The target, a DUF1995 family protein from Anthocerotibacteraceae: MQMLPLTFPAVARQARDSLVQALADGHKRLAIDIQTFRKTGPAVFQPLLESLPSPSVAIFGTGNSGLGKIEWGEGPWVLLDSGEALPYLSRLRFEAMILMDASSIENEPMQKFWQAADLRPLVMVSCWPEAPGVIGLGRGREKERTLLRKQMTVAYYLQAFRFQPLVIRRAYPGPWQLWLTDSNQLQLLAEQEEPFTPKTLQTLTRKQPSVSLEERFQAFWNGPRYFRAWE

The starting binder, a 78-residue minibinder: MTPEEKLVKELKKYIKVMNKAFRKFLKKLRKYLKDNGISPEEQEEIIELQREKFREGAKESAKEFINEWITFHFSEDE

Predicted starting complex, target first:
């Protein structure tokens, strides 16, 4: 059983391994959802980029310029922001497309990138905030994004709740997992083939201990306890 | 009480508790800065930076509080 990651490099390795397996199994529309309290750097995304069929195109949102300001090493890939890519979509030659931070890409360009990938793999990487891994939480205003995601296979998912000592992970082809992350111990509570629902989560967590006021402030100020323990 | 009314009540309680905790944090920070000889002008600059961070964080954490409350306490019909 694969343990929860405790570092950014471990997350990247798990996500890459799951992506490689999902690609090998023939999946063409893949989601990678990594919720972190701190912004991830381009080093986290490098292993994903290196694992794609060559040549590949990596597209990032113009509004998330942190990724666009960082020099990437040379490789069989082209790095474009969404504004640069749109005029050239029909002329780009690629075997795979990756959207490096899908939450920073507007819905109209997203539809065009989806269509341009055609029969080739498209990997949608979302760091914050994106569709939750909990089925039935349908209060988002991004109906188009939700419809696209229904057509996708989640290759990797990592979500830590801010106010519950819980983590959800999926590493394809493995099951969806719910972990208790209290007291610096990691305990697997449940595994299932489908994403969790609010009802399932409420049933599985009914007996969890309450958190102190101090812990609630730490969660507010410094983020989920799970991520705070990373060193 | 309706679920919506309960959420609003819990959100107000959350905000009140966080504001109180932040005020205590600032009091400790002021003492620390004074004890370390930081000038009054630099002290106020640091404090105002913390207030700005708190205001930004409070908006984001309230969204997460609402989402988690809905996830763990609201959908009882399914």
């Amino acid at each position: 059983m694969q343990m929860l990651p405790l570092t950014f490099p471990a997350v990247a390795r798990q996500a890459r391994d799951s992506l490689v397996q999902a690609l090998a199994d023939g999946h063409k529309r893949l989601a990678i959802d990594i919720q972190t309290f701190r912004k991830t750097g381009p080093a986290v995304f490098q292993p994903l980029l290196e694992s794609l069929p060559s040549p590949s195109v990596a597209i990032f949102g113009t509004g998330n310029s942190g990724l666009g300001k960082i020099e990437w090493g040379e490789g069989p890939w082209v790095l474009l922001d969404s504004g640069e890519a749109l005029p050239y979509l029909s002329r780009l030659r690629f075997e795979a497309m990756i959207l490096m931070d899908a939450s920073s890409i507007e819905n109209e360009p997203m539809q065009k990138f989806w269509q341009a990938a055609d029969l080739r793999p498209l990997v949608m990487v979302s760091c914050w905030p994106e569709a939750p891994g909990v089925i039935g939480l349908g209060r988002g205003r991004e109906k188009e994004r939700t419809l696209l995601r229904k057509q996708m296979t989640v290759a990797y998912y990592l979500q830590a709740f801010r106010f519950q000592p819980l983590v959800i992970r999926r590493a394809y082809p493995g099951p969806w997992q719910l972990w208790l992350t209290d007291s610096n111990q990691l305990q697997l509570l449940a595994e299932q083939e489908e994403p969790f629902t609010p009802k399932t989560l409420q049933t599985l967590t009914r007996k969890q201990p309450s958190v102190s006021l101090e812990e609630r402030f730490q969660a507010f100020w410094n983020g989920p306890r799970y991520f705070r323990a990373w060193e | 009480m309706t679920p919506e009314e309960k959420l609003v009540k819990e959100l107000k309680k959350y905000i009140k508790v966080m504001n109180k905790a932040f005020r205590k944090f600032l009091k400790k920070l002021r003492k620390y800065l004074k004890d370390n000889g930081i000038s009054p002008e630099e002290q106020e600059e640091i404090i105002e930076l913390q207030r700005e961070k708190f205001r930004e964080g409070a908006k984001e954490s309230a969204k997460e509080f609402i989402n988690e409350w809905i996830t763990f306490h609201f959908s009882e019909d399914e």

The site has two aromatic patches. One is a target helix bearing Leu213, Arg216, Phe217, Phe220 and Trp221. The other is the loop from Phe161 to Gln164, with Leu166, Leu201 and Gln202 nearby. Both binder helices meet the first patch, and the later part of the second helix lies along the loop. Below, residues numbered up to 78 are the binder's and higher ones the target's, unless stated otherwise. All structures and changes in binding are predictions, not measurements.

We begin with leucine in place of Ala58 and asparagine in place of Ser61, two small second-helix residues resting on the target's Phe220. This design should bind more avidly than the starting sequence, and it becomes the parent sequence. Leu58 keeps the Phe220 contact, while Asn61 hydrogen-bonds to both Arg162 and the Phe220 backbone. Fuller packing and a link between the patches could each contribute.

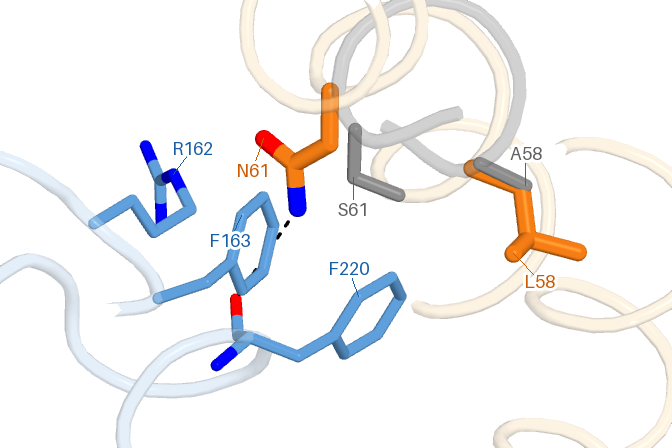
Leucine in place of Ala58 and asparagine in place of Ser61 beside Arg162, Phe163 and Phe220, with old side chains gray, new ones orange and target residues blue. Here and below, any dashes link polar atoms that lie close in one sampled model; the text follows the consensus of the predictions, so the two can differ.

Next come leucine in place of Met18, proline in place of Ala21 and leucine in place of Phe54. All three original residues touch Phe217, and Met18 and Phe54 also meet Phe220. The design is a weaker predicted hit than the parent sequence, which stays. No reliable pose emerges, but proline within the first helix is a suspect, since it removes a backbone hydrogen bond.

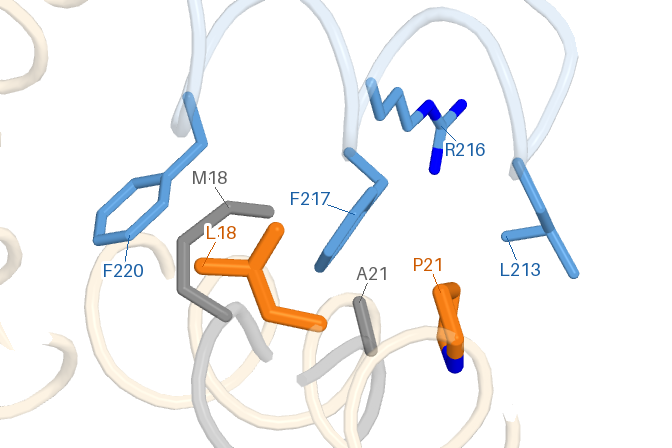
Leucine in place of Met18 and proline in place of Ala21, with Leu213, Arg216, Phe217 and Phe220.

Glutamine in place of Lys53 alters a side chain that lies against the target's Trp221. The variant is predicted to engage the target less strongly than the parent sequence and is dropped. Its placement is uncertain, though the result suggests that a long, positively charged side chain suits the tryptophan ring.

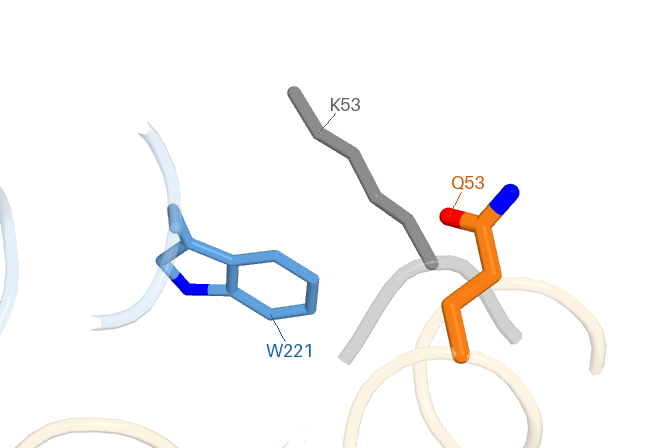
Glutamine in place of Lys53, beside Trp221.

Another design has isoleucine in place of Leu7, lysine in place of Glu60 and valine in place of Phe65. Only Phe65 has a steady target contact, with Phe163. Compared with the parent sequence, it shows a loss of predicted affinity and is set aside. Without a dependable model, losing the aromatic pairing is just one possible cause.

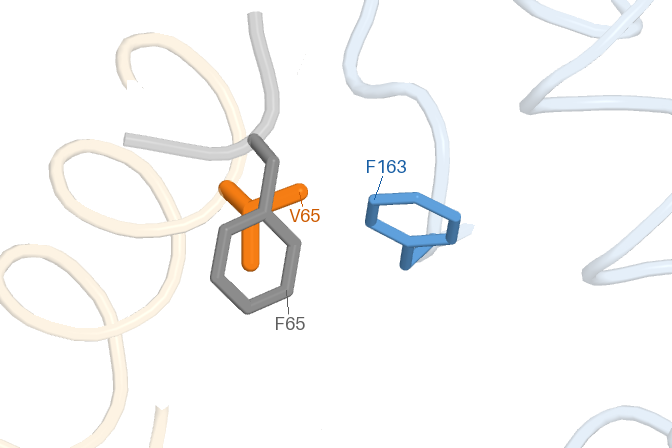
Valine in place of Phe65, beside Phe163.

Now take arginine in place of Lys53, tyrosine in place of Phe54 and isoleucine in place of Thr71. Lys53 touches Trp221, and Phe54 touches Phe217, Phe220 and Trp221. Thr71 meets Phe161 and hydrogen-bonds to Gln202 through its backbone. The predicted interaction suffers, so the parent sequence stands. The complex is poorly defined, but a hydroxyl at 54 might be costly among the target's rings.

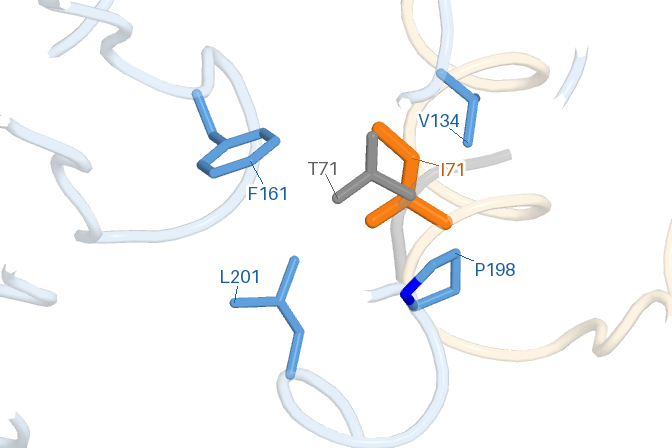
Isoleucine in place of Thr71, with Val134, Phe161, Pro198 and Leu201.

Lysine in place of Asn67, asparagine in place of His73 and aspartate in place of Ser75 change the periphery. Asn67 grazes Pro132, His73 grazes Gln202, and Ser75 has no lasting partner. Together they weaken predicted binding and are discarded. No convincing pose results, and such sparse contacts do not explain the loss.

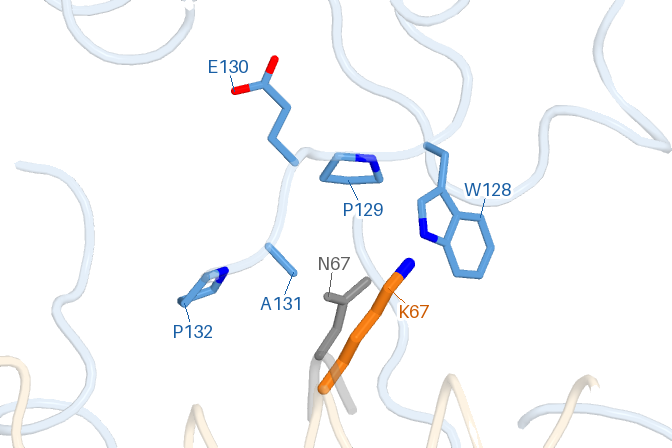
Lysine in place of Asn67, near the target stretch from Trp128 to Pro132.

Consider tryptophan in place of Glu68, valine in place of Thr71 and tryptophan in place of Phe72. Glu68 hydrogen-bonds to the target backbone from Arg162 to Gln164, Thr71 meets Phe161 and Gln202, and Phe72 nestles among Phe161, Gln164, Leu166 and Leu201. This binder should bind far less avidly than the parent sequence and goes no further. It cannot be placed reliably. Tryptophan cannot reproduce the carboxylate's hydrogen bonds at 68 and may crowd the site at 72.

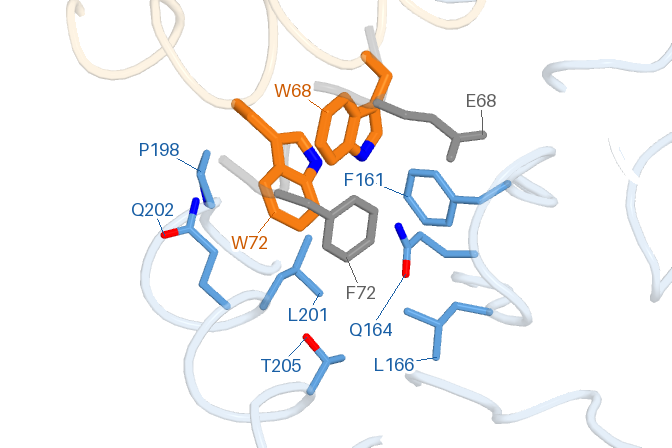
Tryptophans in place of Glu68 and Phe72, laid onto the earlier design's pose near Phe161, Gln164, Leu166 and Leu201.

Phenylalanine in place of Tyr14 removes the hydroxyl from a first-helix ring that leans on the target's Phe163. The design is a much stronger predicted hit and becomes the parent sequence. Phe14 keeps Phe163 and also reaches Phe220. As the sole substitution it earns the credit, probably because a plain ring settles into these greasy surroundings without burying a polar group.

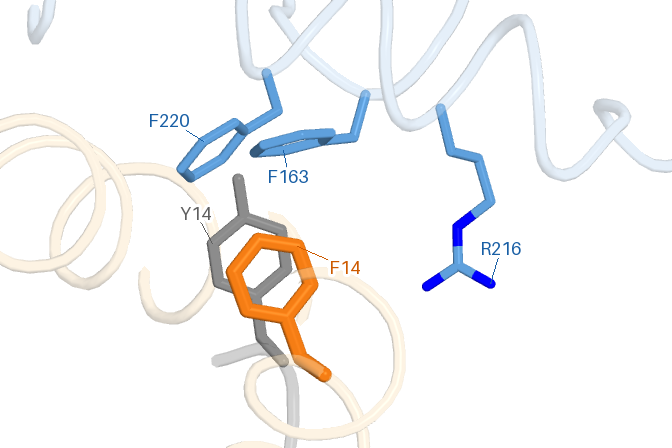
Phenylalanine in place of Tyr14, with Phe163, Arg216 and Phe220.

Then come tyrosine in place of Met18, phenylalanine in place of Asn61 and histidine in place of Glu68. Met18 lies across Arg216, Phe217 and Phe220, Asn61 links Arg162 to Phe220, and Glu68 holds the loop backbone. The variant is expected to engage the target far less strongly than the parent sequence and is rejected. No trustworthy pose remains, plausibly because two hydrogen-bonding anchors go at once and a rigid ring replaces flexible methionine.

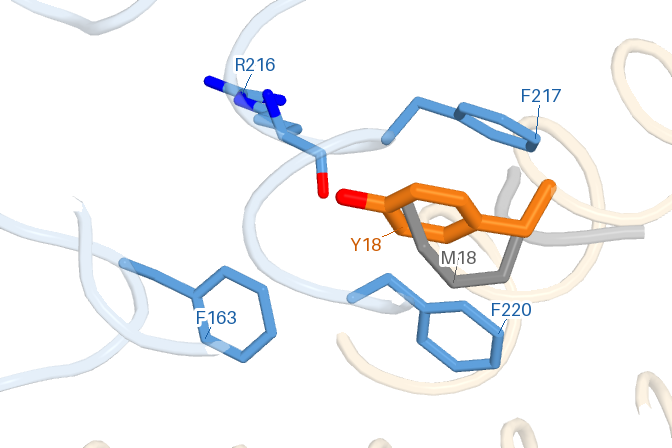
Tyrosine in place of Met18, with Phe163, Arg216, Phe217 and Phe220.

Glutamine in place of Phe22 and leucines in place of Phe65 and Phe74 remove three rings. Phe22 touches Phe217 and Trp221, Phe65 touches Phe163, and the backbone of Phe74 bonds to Gln202. Relative to the parent sequence, predicted affinity falls steeply, and the design is dropped. Its geometry is unresolved, but reduced aromatic packing is a reasonable guess.

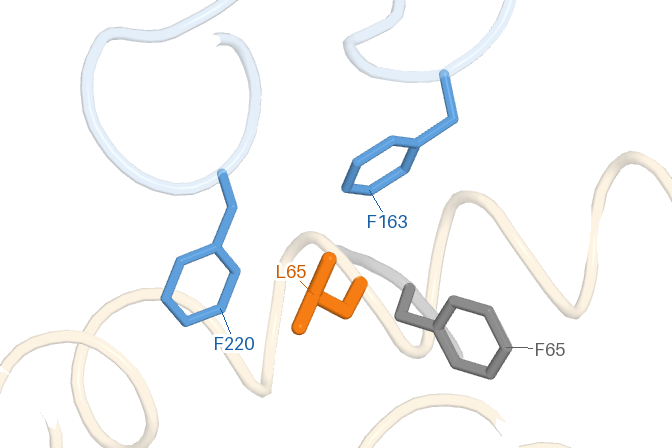
Leucine in place of Phe65, with Phe163 and Phe220.

Leucine in place of Phe72 comes with tryptophan in place of Phe74. The former ring sits among Phe161, Gln164, Leu166 and Leu201, while the latter residue's backbone bonds to Gln202. The modelled interaction suffers, and the parent sequence is kept. Leu72 retains Phe161 and Leu201 but loses Gln164 and Leu166, and Trp74 only brushes Pro198. The binder shifts, and Glu68 loses its bond to the Gln164 backbone. Leucine may be too small to hold this end in register.

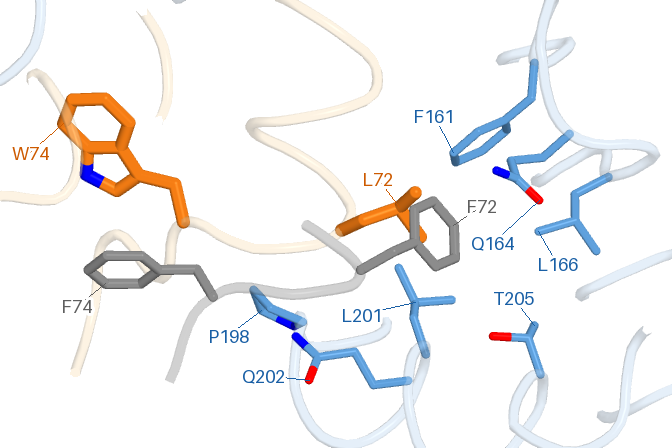
Leucine in place of Phe72 and tryptophan in place of Phe74, with Phe161, Gln164, Leu166, Pro198, Leu201 and Gln202.

Lysine in place of Glu64 and tryptophan in place of Phe65 alter a salt bridge to the target's Arg162 and a ring contact with Phe163. The pair greatly weakens predicted binding and is not kept. Trp65 still meets Phe163, but Lys64, although it reaches Glu130, puts positive charge beside Arg162. Repulsion is the likely problem, though the larger ring may share the blame.

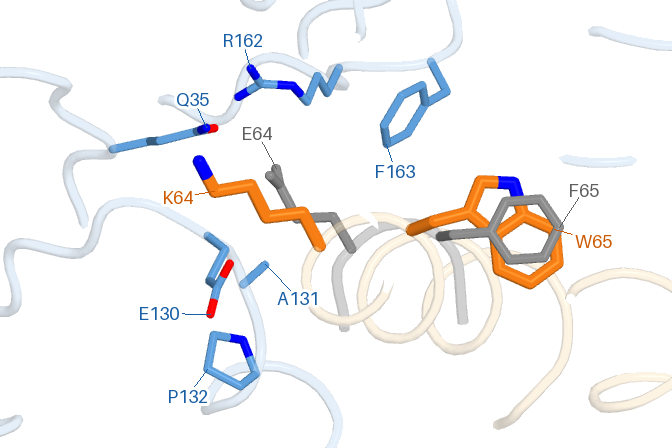
Lysine in place of Glu64 and tryptophan in place of Phe65, with Glu130, Arg162 and Phe163.

Next are proline in place of Gln50, tryptophan in place of Phe54 and valine in place of Phe65. Gln50 grazes Trp221, Phe54 rests on Phe220 and Trp221, and Phe65 meets Phe163. The design should bind far less avidly than the parent sequence, which stays. Pro50 makes no steady contact, Trp54 keeps only Trp221, and Val65 touches Phe163 and Phe220. The binder moves, separating Phe14 from Phe163. A proline-distorted helix or an oversized ring could be responsible.

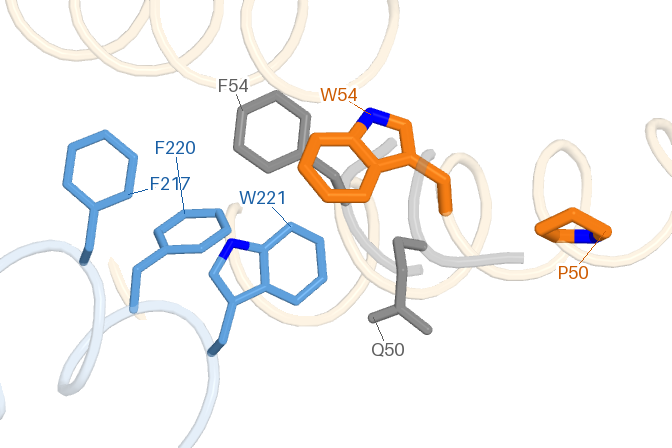
Proline in place of Gln50 and tryptophan in place of Phe54, with Phe217, Phe220 and Trp221.

Tyrosine in place of Phe25 is combined with arginine in place of Lys53 and isoleucine in place of Thr71. Phe25 touches Phe217 and Trp221, Lys53 touches Trp221, and the Thr71 backbone bonds to Gln202. This is a stronger predicted hit and becomes the parent sequence. The old contacts persist, Arg53 adds hydrogen bonds to Asn222 and the Trp221 backbone, and Ile71 gains nonpolar packing against Pro198. Credit cannot be divided. Arg53 and Ile71 fared worse alongside Tyr54, which casts suspicion on that tyrosine, although the parent sequence differed then.

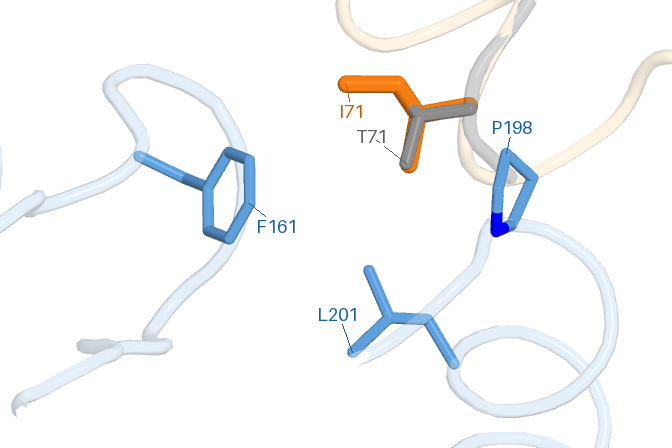
Isoleucine in place of Thr71, with Phe161, Pro198 and Leu201.

Another design carries tyrosine in place of Phe22, threonine in place of Ile70 and methionine in place of Phe72. Phe22 lies against Phe217 and Trp221, Ile70 skims Gln202, and Phe72 fills its niche by Leu166 and Leu201. The variant is predicted to engage the target far less strongly than the parent sequence and is discarded. No pose is secure, but the loss fits a preference for phenylalanine at 22, 72 or both.

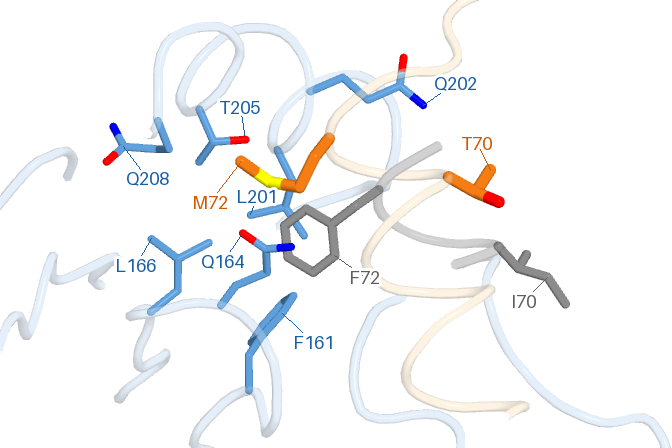
Threonine in place of Ile70 and methionine in place of Phe72, with Phe161, Gln164, Leu166, Leu201 and Gln202.

Take serine in place of Val17, glutamine in place of Glu64 and tryptophan in place of Phe74. Val17 grazes Leu213, Glu64 forms the Arg162 salt bridge, and the Phe74 backbone bonds to Gln202. Compared with the parent sequence, the design gains predicted affinity and is kept. Ser17 and Trp74 preserve the old contacts, and Gln64 hydrogen-bonds to Arg162, so the salt bridge appears dispensable. Elsewhere, Glu68 gains a bond to Gln164, Asn61 reaches Phe163, Phe14 trades Phe220 for Arg216, and Arg53 loses Asn222. A closer fit along the loop may explain the gain, but no substitution is isolated.

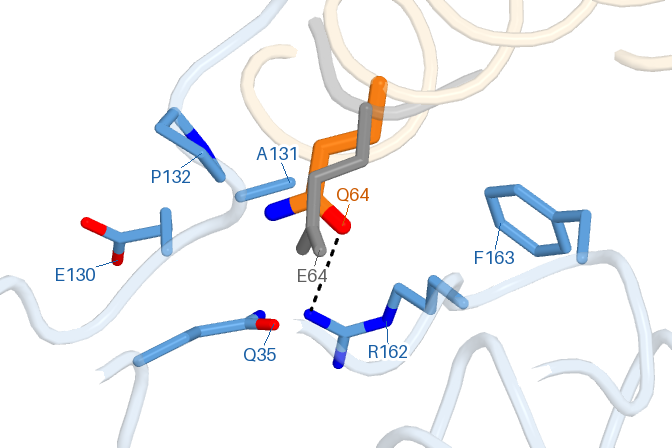
Glutamine in place of Glu64, with Glu130, Arg162 and Phe163.

This design is the best of the run, with a confidently modelled interface and far stronger predicted binding than the start: MTPEEKLVKELKKFIKSMNKAFRKYLKKLRKYLKDNGISPEEQEEIIELQRERFREGLKENAKQFINEWIIFHWSEDE

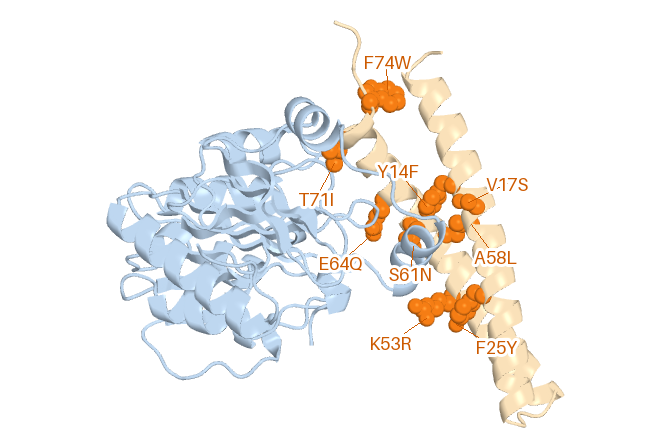
The whole final complex, with the target pale blue, the binder pale orange and side chains that differ from the start as orange spheres.

The predictions favor a binder that covers both aromatic patches. Against the target's Phe217, Phe220 and Trp221, they favor Met18, small Ala21, rings at 22, 25 and 54, and Leu58, with a long cation at 53. Against Phe163 they favor Phe14 and Phe65, and Phe72 suits the niche by Leu166 and Leu201. Polar anchors complete the interface: Asn61 links the patches, Gln64 meets Arg162, Glu68 holds the loop backbone, and the backbone at 71 and 74 bonds to Gln202.

The clearest things to avoid are a hydroxyl on the ring at 14 and glutamine at 53, each tested alone. Combined substitutions also argue, less directly, against helix prolines, positive charge beside Arg162, rings replacing the polar anchors at 61 and 68, and replacing the phenylalanines at 22, 54, 65 or 72.